Q: The target is a thioesterase from Actinomycetes: MHPDARSSWFWIPHPRRAPKFRLVCFAHAGGAATHFSALSTALPPDTELWAAQLPGRFVRHREPPPTSLPELVAQMTDVLRSAADPEVPMALLGQSFGGLLAAEVARQLEPGLPVLALAVLSASPPHLLTSIPAITREEVPDLLLRTDGGAQEILDSAEFRDVVLNRVWTDLELLRQVPVVERPTLRCPVHAIAGTHDSEIGTAEMAQWQQYTESVFTMNELPAPHLIASAHAAELSDIVTELLRADLATCWNNHPVHQTEGR

The starting binder is a nanobody, numbered sequentially: QVQLVESGGGLVQAGGSLRLSCAASGSISGAHSVGWYRQAPGKQRELVAAIYRRGIISYADSVKGRFTLSRDNAKNTVYLQMNSLKPEDTAVYYCNVNIRRNYWGQGTQVTVSS

The two are predicted to dock like this:
């Protein structure tokens, strides 16, 4: 019965008997937890992927959709805290909308639970979210066509078009609630990963995530479109695994040890 | 702790050049990134140029072709060569080095007169 709360909020495609890492993943706007299936398959056996499942969609369609970003973040944070294992460091990974959601979850976790790292894929840092207030509901189909290679098939389906558009719109409404002018810093490493074929956000914008951590920041590129996790799962697995192992060896094992005068 | 001291700022006429230097108090050869940010009055701090590991170099679109970032690991120094300066380049320029944590200098003023 206790696993029901965790299975409701997080899907675990490949449960591991003795993981060294837990990688908690947050999808792009309107995206399903299954978007991370390929990444989960590509990850080494020591890494267990947890994919977030938001209320009001897919297996949780009977629940009301979220309307408050702070409440959504608090709910996911509570589940992750209750599931925490001191022997299994937790890292967060978010793509696009999910990158901003993951950053908010990391910020709320840090006072009571160390976060190994935050990886952000194809996600504008909060201070660059200036275009979201201008996007209308009528513009959502064009946004999907620019960001999701499978969008045309969905938009051509009279059966699914409105459901998907409503889901994306819900996530855009949540995104508007991210504090745009604030630069709260994380204590964990932040890893930015850009797709060099992404027409919406480039390496220069992704690099500005550096201002959101007091710790290690890395900038990484893949020859990928906007949705990196499905298009380049193997390469993403390689980069993320390398970065998490380095973080474990250098930052995590020294936590909460402070070795500089200017911390 | 790494201390960063910027120099080379000042007043220059449009079309002119400046070279900014940033001396680090410790080795920068293992840094995840070295670079420069700038902040104009009333604006948010923005990336100007940075060198990251794996050969990634990033420049803001507004400075591409005019600014060149370089470093000298033996001297623990980061440079920004700024050519064809414009009034829009007027800002406080901050050196940034990420090595185990994120370090910032105190900033140097660059003022470009029309």
């Amino acid at each position: 019965m206790h696993p029901d709360a965790r299975s409701s909020w997080f899907w675990i495609p490949h449960p591991r008997r003795a993981p060294k890492f837990r990688l908690v993943c947050f999808a792009h706007a309107g995206g399903a937890a299954t978007h991370f299936s390929a990444l989960s398959t590509a990850l080494p056996p020591d890494t267990e992927l947890w994919a977030a499942q938001l209320p009001g969609r897919f297996v949780r369609h009977r629940e009301p959709p979220p309307t408050s970003l702070p409440e959504l973040v608090a709910q996911m944070t509570d589940v992750l805290r209750s599931a925490a294992d001191p022997e299994v460091p937790m890292a967060l990974l978010g793509q696009s909308f999910g990158g901003l959601l993951a950053a908010e979850v990391a910020r709320q976790l840090e006072p009571g639970l160390p976060v190994l790292a935050l990886a952000v894929l194809s996600a504008s840092p909060p201070h660059l979210l200036t275009s979201i207030p201008a996007i209308t509901r009528e513009e959502v189909p064009d946004l999907l066509l620019r960001t999701d290679g499978g969008a045309q098939e969905i938009l051509d389906s009279a059966e699914f078009r409105d459901v998907v558009l409503n889901r994306v719109w819900t996530d855009l409404e949540l995104l508007r609630q991210v504090p745009v002018v604030e630069r709260p810093t994380l204590r964990c490493p932040v890893h930015a990963i850009a797709g060099t074929h992404d027409s919406e956000i480039g390496t220069a914008e992704m690099a500005q995530w550096q201002q959101y951590t007091e710790s290690v920041f890395t900038m990484n590129e893949l020859p990928a479109p906007h949705l990196i996790a499905s298009a380049h799962a193997a390469e993403l697995s390689d980069i993320v695994t390398e970065l998490l192992r380095a973080d474990l060896a250098t930052c995590w094992n020294n936590h909460p040890v402070h070795q500089t005068e200017g911390r | 702790q790494v201390q960063l001291v910027e120099s080379g700022g000042g007043l220059v006429q449009a079309g002119g050049s400046l070279r900014l230097s940033c001396a680090a108090s410790g080795s920068i050869s293992g840094a995840h990134s070295v670079g420069w940010y700038r902040q104009a009055p009333g604006k948010q701090r923005e990336l100007v140029a940075a060198i990251y590991r794996r050969g990634i170099i990033s420049y803001a679109d507004s400075v591409k072709g005019r600014f060149t970032l370089s470093r000298d690991n033996a001297k623990n120094t980061v440079y920004l060569q700024m050519n064809s300066l414009k009034p829009e380049d007027t800002a406080v320029y901050y050196c940034n080095v990420n090595i185990r944590r994120n370090y910032w200098g105190q900033g140097t003023q660059v003022t470009v007169s029309s």

A: All the structures and binding outcomes here come from computation, and none is measured.

Q: Binder Ser58, in CDR2, only grazes target Thr203 and Ala204. What does Ser58 to Gln do?

A: It is predicted to be very damaging, and no reliable binding pose emerges. The longer side chain may not fit against this target helix.

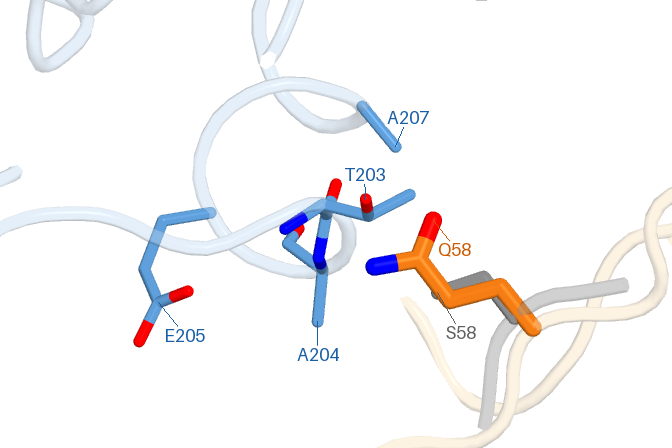
Ser58 to Gln laid onto the reference pose, with the old side chain gray, the new one orange, and target Thr203, Ala204, Glu205 and Ala207 blue. These views use one predicted model apiece and draw its polar contacts as dashes; only those that persist from model to model count as bonds in the text.

Q: In CDR3, Asn102 hydrogen-bonds to target Gln210 and the backbones of Gln210, Thr213 and Glu214. How does Asn102 to Arg fare?

A: Predicted affinity decreases sharply, with no convincing placement for the binder. Arginine probably cannot reproduce the short amide's close hydrogen bonds.

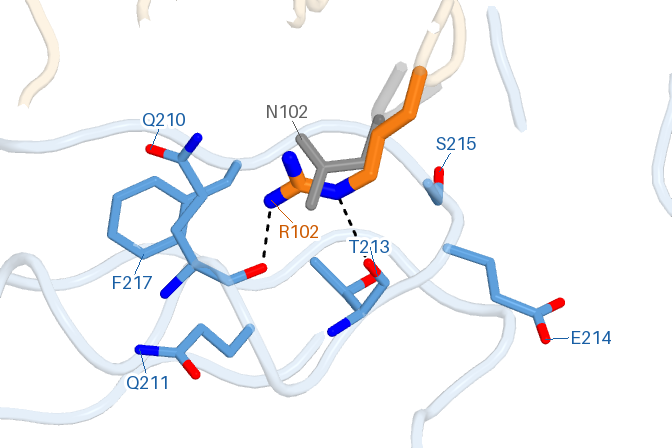
Asn102 to Arg beside target Gln210, Thr213 and Glu214.

Q: Binder Ile56 lies against the target strand at Met219, Asn220 and Glu221. What about Ile56 to Phe?

A: The modelled interaction gets much weaker. The ring keeps target Met219 and Glu221 but trades Asn220 for Thr203. Binder Arg54 now leans on target Asn220, while binder Tyr52 loses target Phe217, suggesting that the extra bulk disturbs neighbouring packing.

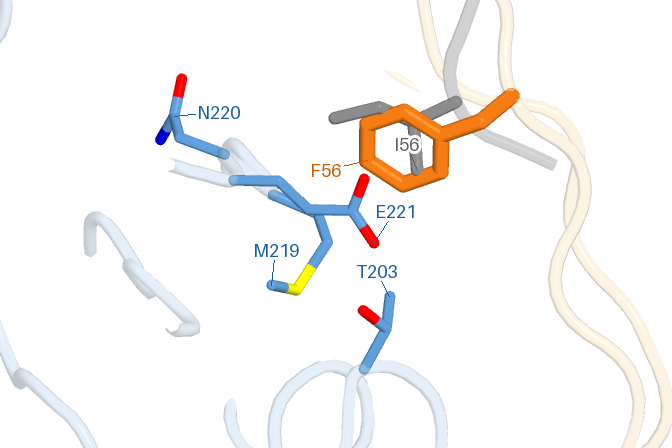
Ile56 to Phe with target Thr203, Met219, Asn220 and Glu221.

Q: One design combines His32 to Tyr, Asn98 to Asp and Tyr103 to Gln. His32 touches target Val216 and Thr218, Asn98 hydrogen-bonds to the target backbone at Ser215 and Phe217, and Tyr103 has no stable contact. What happens?

A: The combination is expected to hurt badly, and its pose is uncertain. Aspartate cannot donate hydrogen bonds as asparagine does, which may matter, but the mutations' effects cannot be separated.

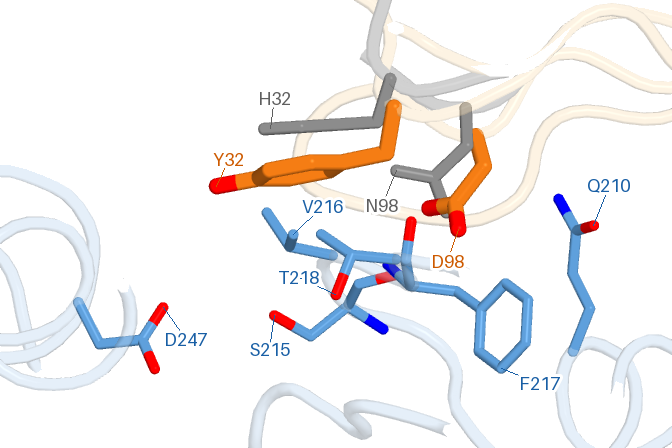
His32 to Tyr and Asn98 to Asp laid onto the reference pose, near target Ser215 through Thr218.

Q: Binder Tyr52 rests on target Ala207, Phe217 and Met219. What comes of Tyr52 to Phe?

A: Predicted affinity increases, and this design becomes the reference. Phe52 touches the same residues, so the contacts alone do not explain the gain. This nonpolar patch plausibly prefers a ring with no hydroxyl to bury.

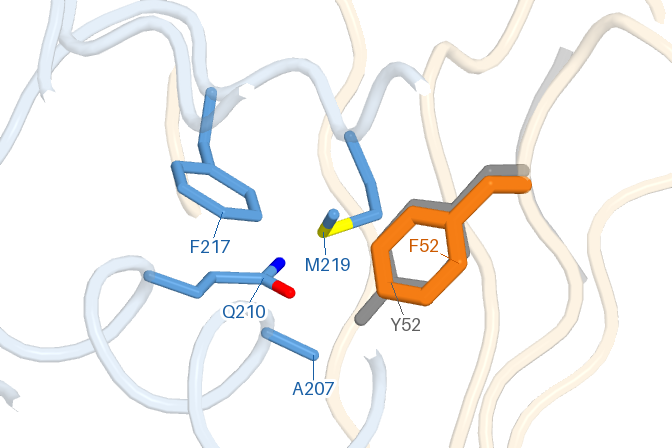
Tyr52 to Phe among target Ala207, Gln210, Phe217 and Met219.

Q: In this reference, Ser58 hydrogen-bonds to the backbone of target Ala204, Ile56 still covers target Met219 through Glu221, and Arg100 skims target Ser215 and Val216. What about Ile56 to Tyr, Ser58 to His and Arg100 to Asn?

A: Together they make the modelled interaction far weaker. Tyr56 leaves the strand for target Thr203, His58 meets target Ala204 without the hydrogen bond, and Asn100 just brushes target Val216. Binder Arg101 gains contact with target Ser215. Lost strand packing is a possible cause, though no mutation is isolated.

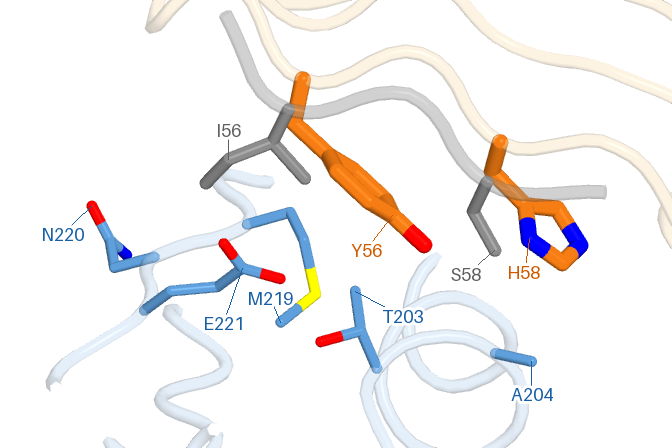
Ile56 to Tyr and Ser58 to His with target Thr203, Ala204 and Met219 through Glu221.

Q: Phe52 occupies its nonpolar patch, Asn96 hydrogen-bonds to target Gln210, and Arg101 lightly touches target Glu214 through Val216. How do Phe52 to Leu, Asn96 to Ile and Arg101 to Phe fare together?

A: They are predicted to be highly damaging, leaving no dependable pose. Losing both an aromatic ring and a polar partner for target Gln210 may be responsible.

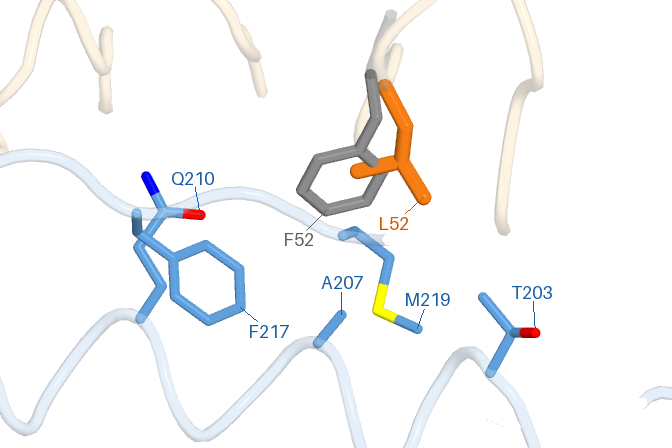
Phe52 to Leu laid onto the reference pose, near target Ala207, Phe217 and Met219.

Q: Ser33, in CDR1, also hydrogen-bonds to target Gln210. What follows from Ser33 to Val?

A: There is a large decrease in predicted affinity. Valine touches Gln210 without bonding to it, and probably crowds that polar side chain with its methyl groups.

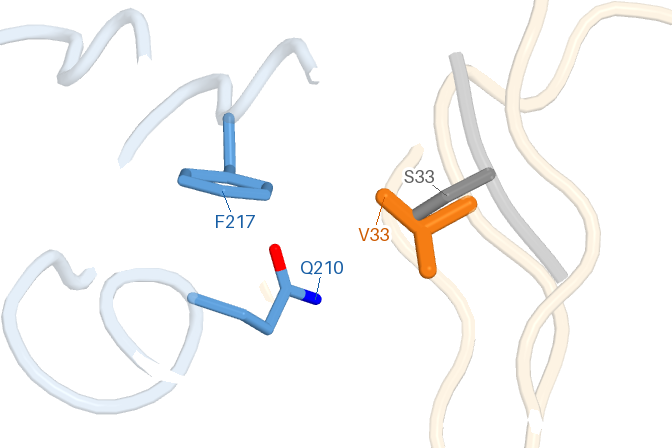
Ser33 to Val beside target Gln210 and Phe217.

Q: And Ser58 to Val, where the serine bonds to the backbone of target Ala204?

A: That is predicted to be advantageous, so Val58 joins Phe52 in the reference. It exchanges the hydrogen bond for packing against target Thr203 and Ala204. A compact, branched side chain seems to fit this helix surface where the longer glutamine does not.

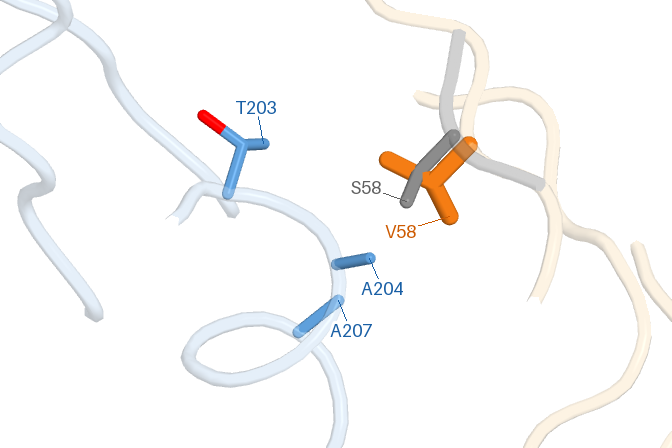
Ser58 to Val with target Thr203, Ala204 and Ala207.

Q: His32 contacts target Val216 and Thr218, while Ser33 and Asn96 both bond to target Gln210. What do His32 to Asn, Ser33 to Gly and Asn96 to Thr do?

A: The modelled interaction gets stronger, and all three pass into the reference. Asn32 keeps only target Thr218, Gly33 has no lasting contact, and Thr96 preserves the bond to target Gln210. A backbone hydrogen bond forms between binder Arg100 and target Val216, while the one between binder Asn102 and target Glu214 disappears. Binder Leu47 gains target Ala204, and binder Asp61 approaches the similarly charged target Glu205. Smaller side chains may let the loops settle against the strand, but the credit belongs to the set.

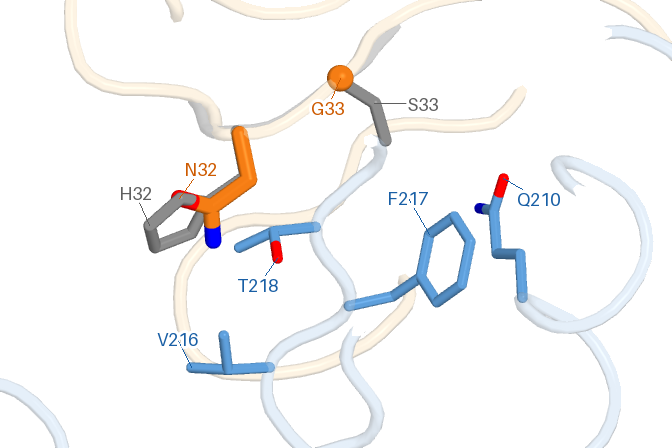
His32 to Asn and Ser33 to Gly near target Gln210 and Val216 through Thr218.

Q: Phe52 and Ile56 sit around target Met219, and Arg101 now rests on target Ser215. What about Phe52 to Ile, Ile56 to Tyr and Arg101 to Asp?

A: Predicted affinity decreases greatly, and the binder adopts a different pose. Ile52 meets target Thr41, Tyr56 has no consistent partner, and Asp101 lies near another negative charge, target Asp148. Disrupted CDR2 packing may contribute to the move.

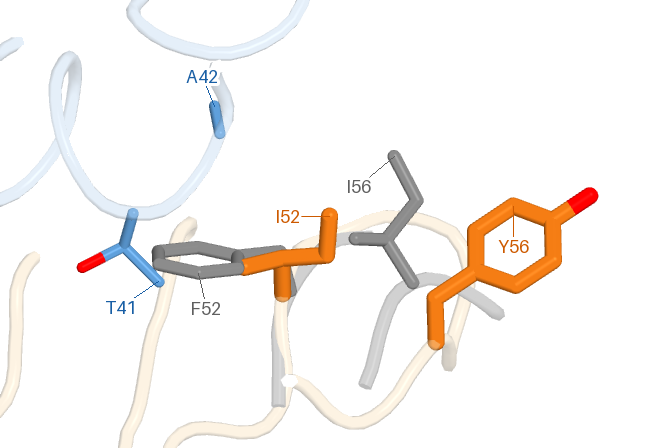
Phe52 to Ile and Ile56 to Tyr near target Thr41 and Ala42, with the reference binder laid onto the new pose.

Q: Asn102 still bonds to target Gln210 and Thr213. How does Asn102 to Tyr turn out?

A: It is expected to hurt severely, and the binder finds no clear pose. As with arginine, a large side chain seems unable to replace the small amide.

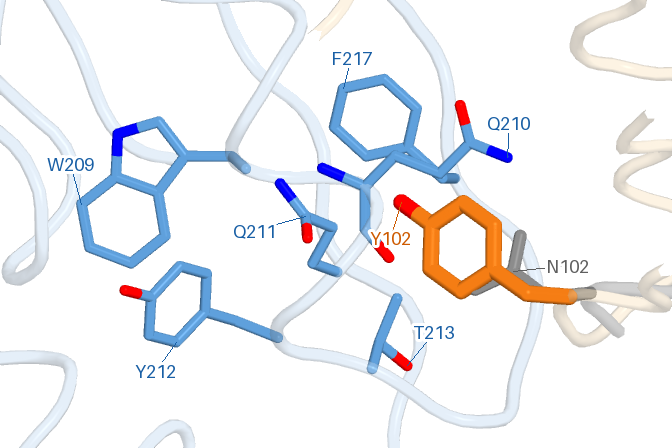
Asn102 to Tyr laid onto the reference pose, near target Trp209 through Thr213.

Q: Binder Arg54 forms a salt bridge with target Glu242. What does Arg54 to Gly change?

A: It is predicted to be tolerated, with about the same result, so the reference keeps Arg54. Glycine makes no stable contact, while binder Tyr37 gains a hydrogen bond to target Gln210. The salt bridge may contribute little, or the new bond may offset its loss.

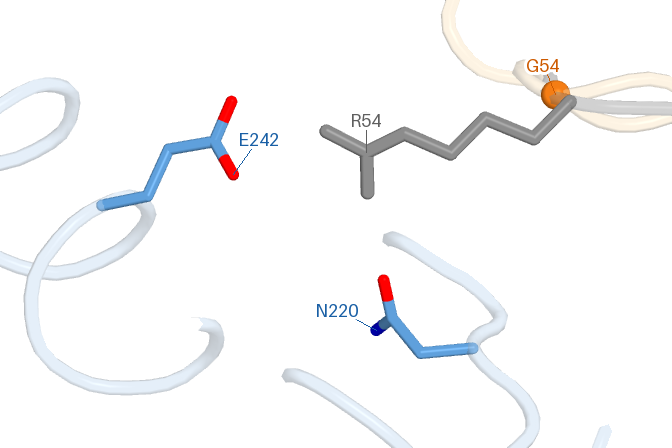
Arg54 to Gly with target Asn220 and Glu242.

Q: Asn98 bonds to the target backbone at Ser215 and Phe217 and lies against Val216 and Phe217. What is the effect of Asn98 to Phe?

A: The modelled interaction gets much weaker. The ring touches target Gln210 and Phe217, but the backbone bonds vanish, which is the likely cost. Binder Tyr37 and Trp104 gain contacts with target Gln210, while binder Asn32 loses target Thr218 and binder Arg45 nears the likewise positive target Arg183.

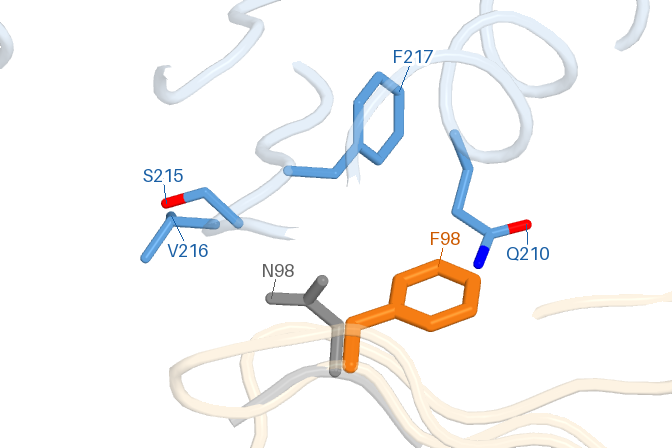
Asn98 to Phe beside target Gln210 and Ser215 through Phe217.

Q: Starting from those same asparagine contacts, what about Asn98 to His?

A: This too is predicted to be very damaging. Histidine contacts target Gln210 and Phe217 without the backbone bonds, and binder Arg100 loses its bond to target Val216. Polarity alone appears insufficient without the amide's geometry.

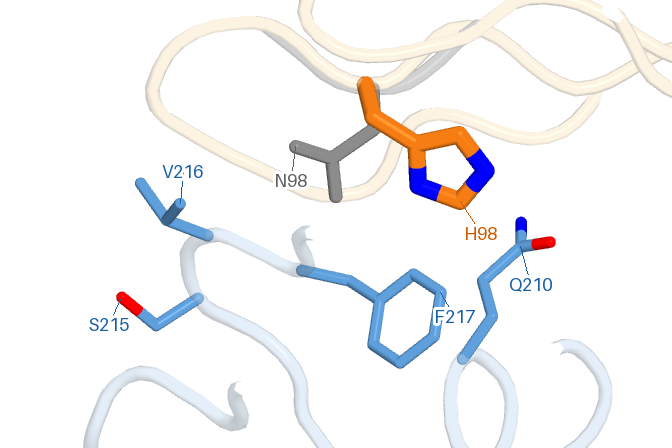
Asn98 to His beside target Gln210 and Ser215 through Phe217.

Q: Which design comes out best overall?

A: The one carrying Asn32, Gly33, Phe52, Val58 and Thr96. Its interface is confidently modelled, and its predicted affinity is far above that of the start: QVQLVESGGGLVQAGGSLRLSCAASGSISGANGVGWYRQAPGKQRELVAAIFRRGIIVYADSVKGRFTLSRDNAKNTVYLQMNSLKPEDTAVYYCTVNIRRNYWGQGTQVTVSS

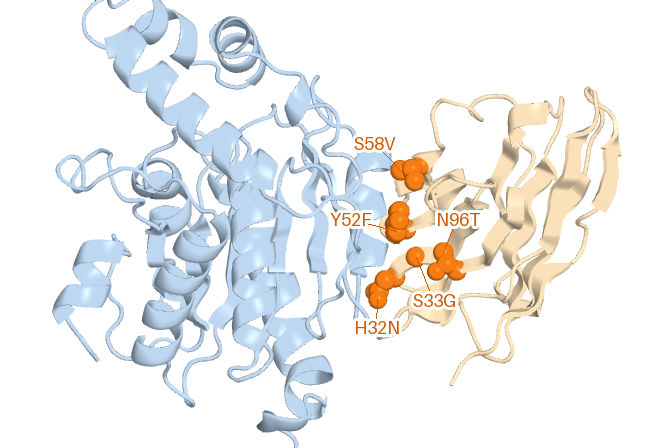
The whole final complex, with the target pale blue, the binder pale orange and the side chains that differ from the start as orange spheres.

Q: What does this target want from a binder?

A: The predictions favor small polar side chains in CDR3: Asn98 for the target backbone at Ser215 and Phe217, and Asn102 for target Gln210 and Thr213. Thr96 also bonds to target Gln210, and is favored as a set with Asn32 and Gly33.

In CDR2 they favor closely fitted nonpolar side chains: Phe52 on target Ala207, Phe217 and Met219, Ile56 along target Met219 through Glu221, and Val58 on target Thr203 and Ala204. The salt bridge from binder Arg54 appears optional.

On the binder, they disfavor bulky replacements for Asn98 or Asn102, aromatic rings at position 56, a long side chain such as glutamine at 58, and valine at 33.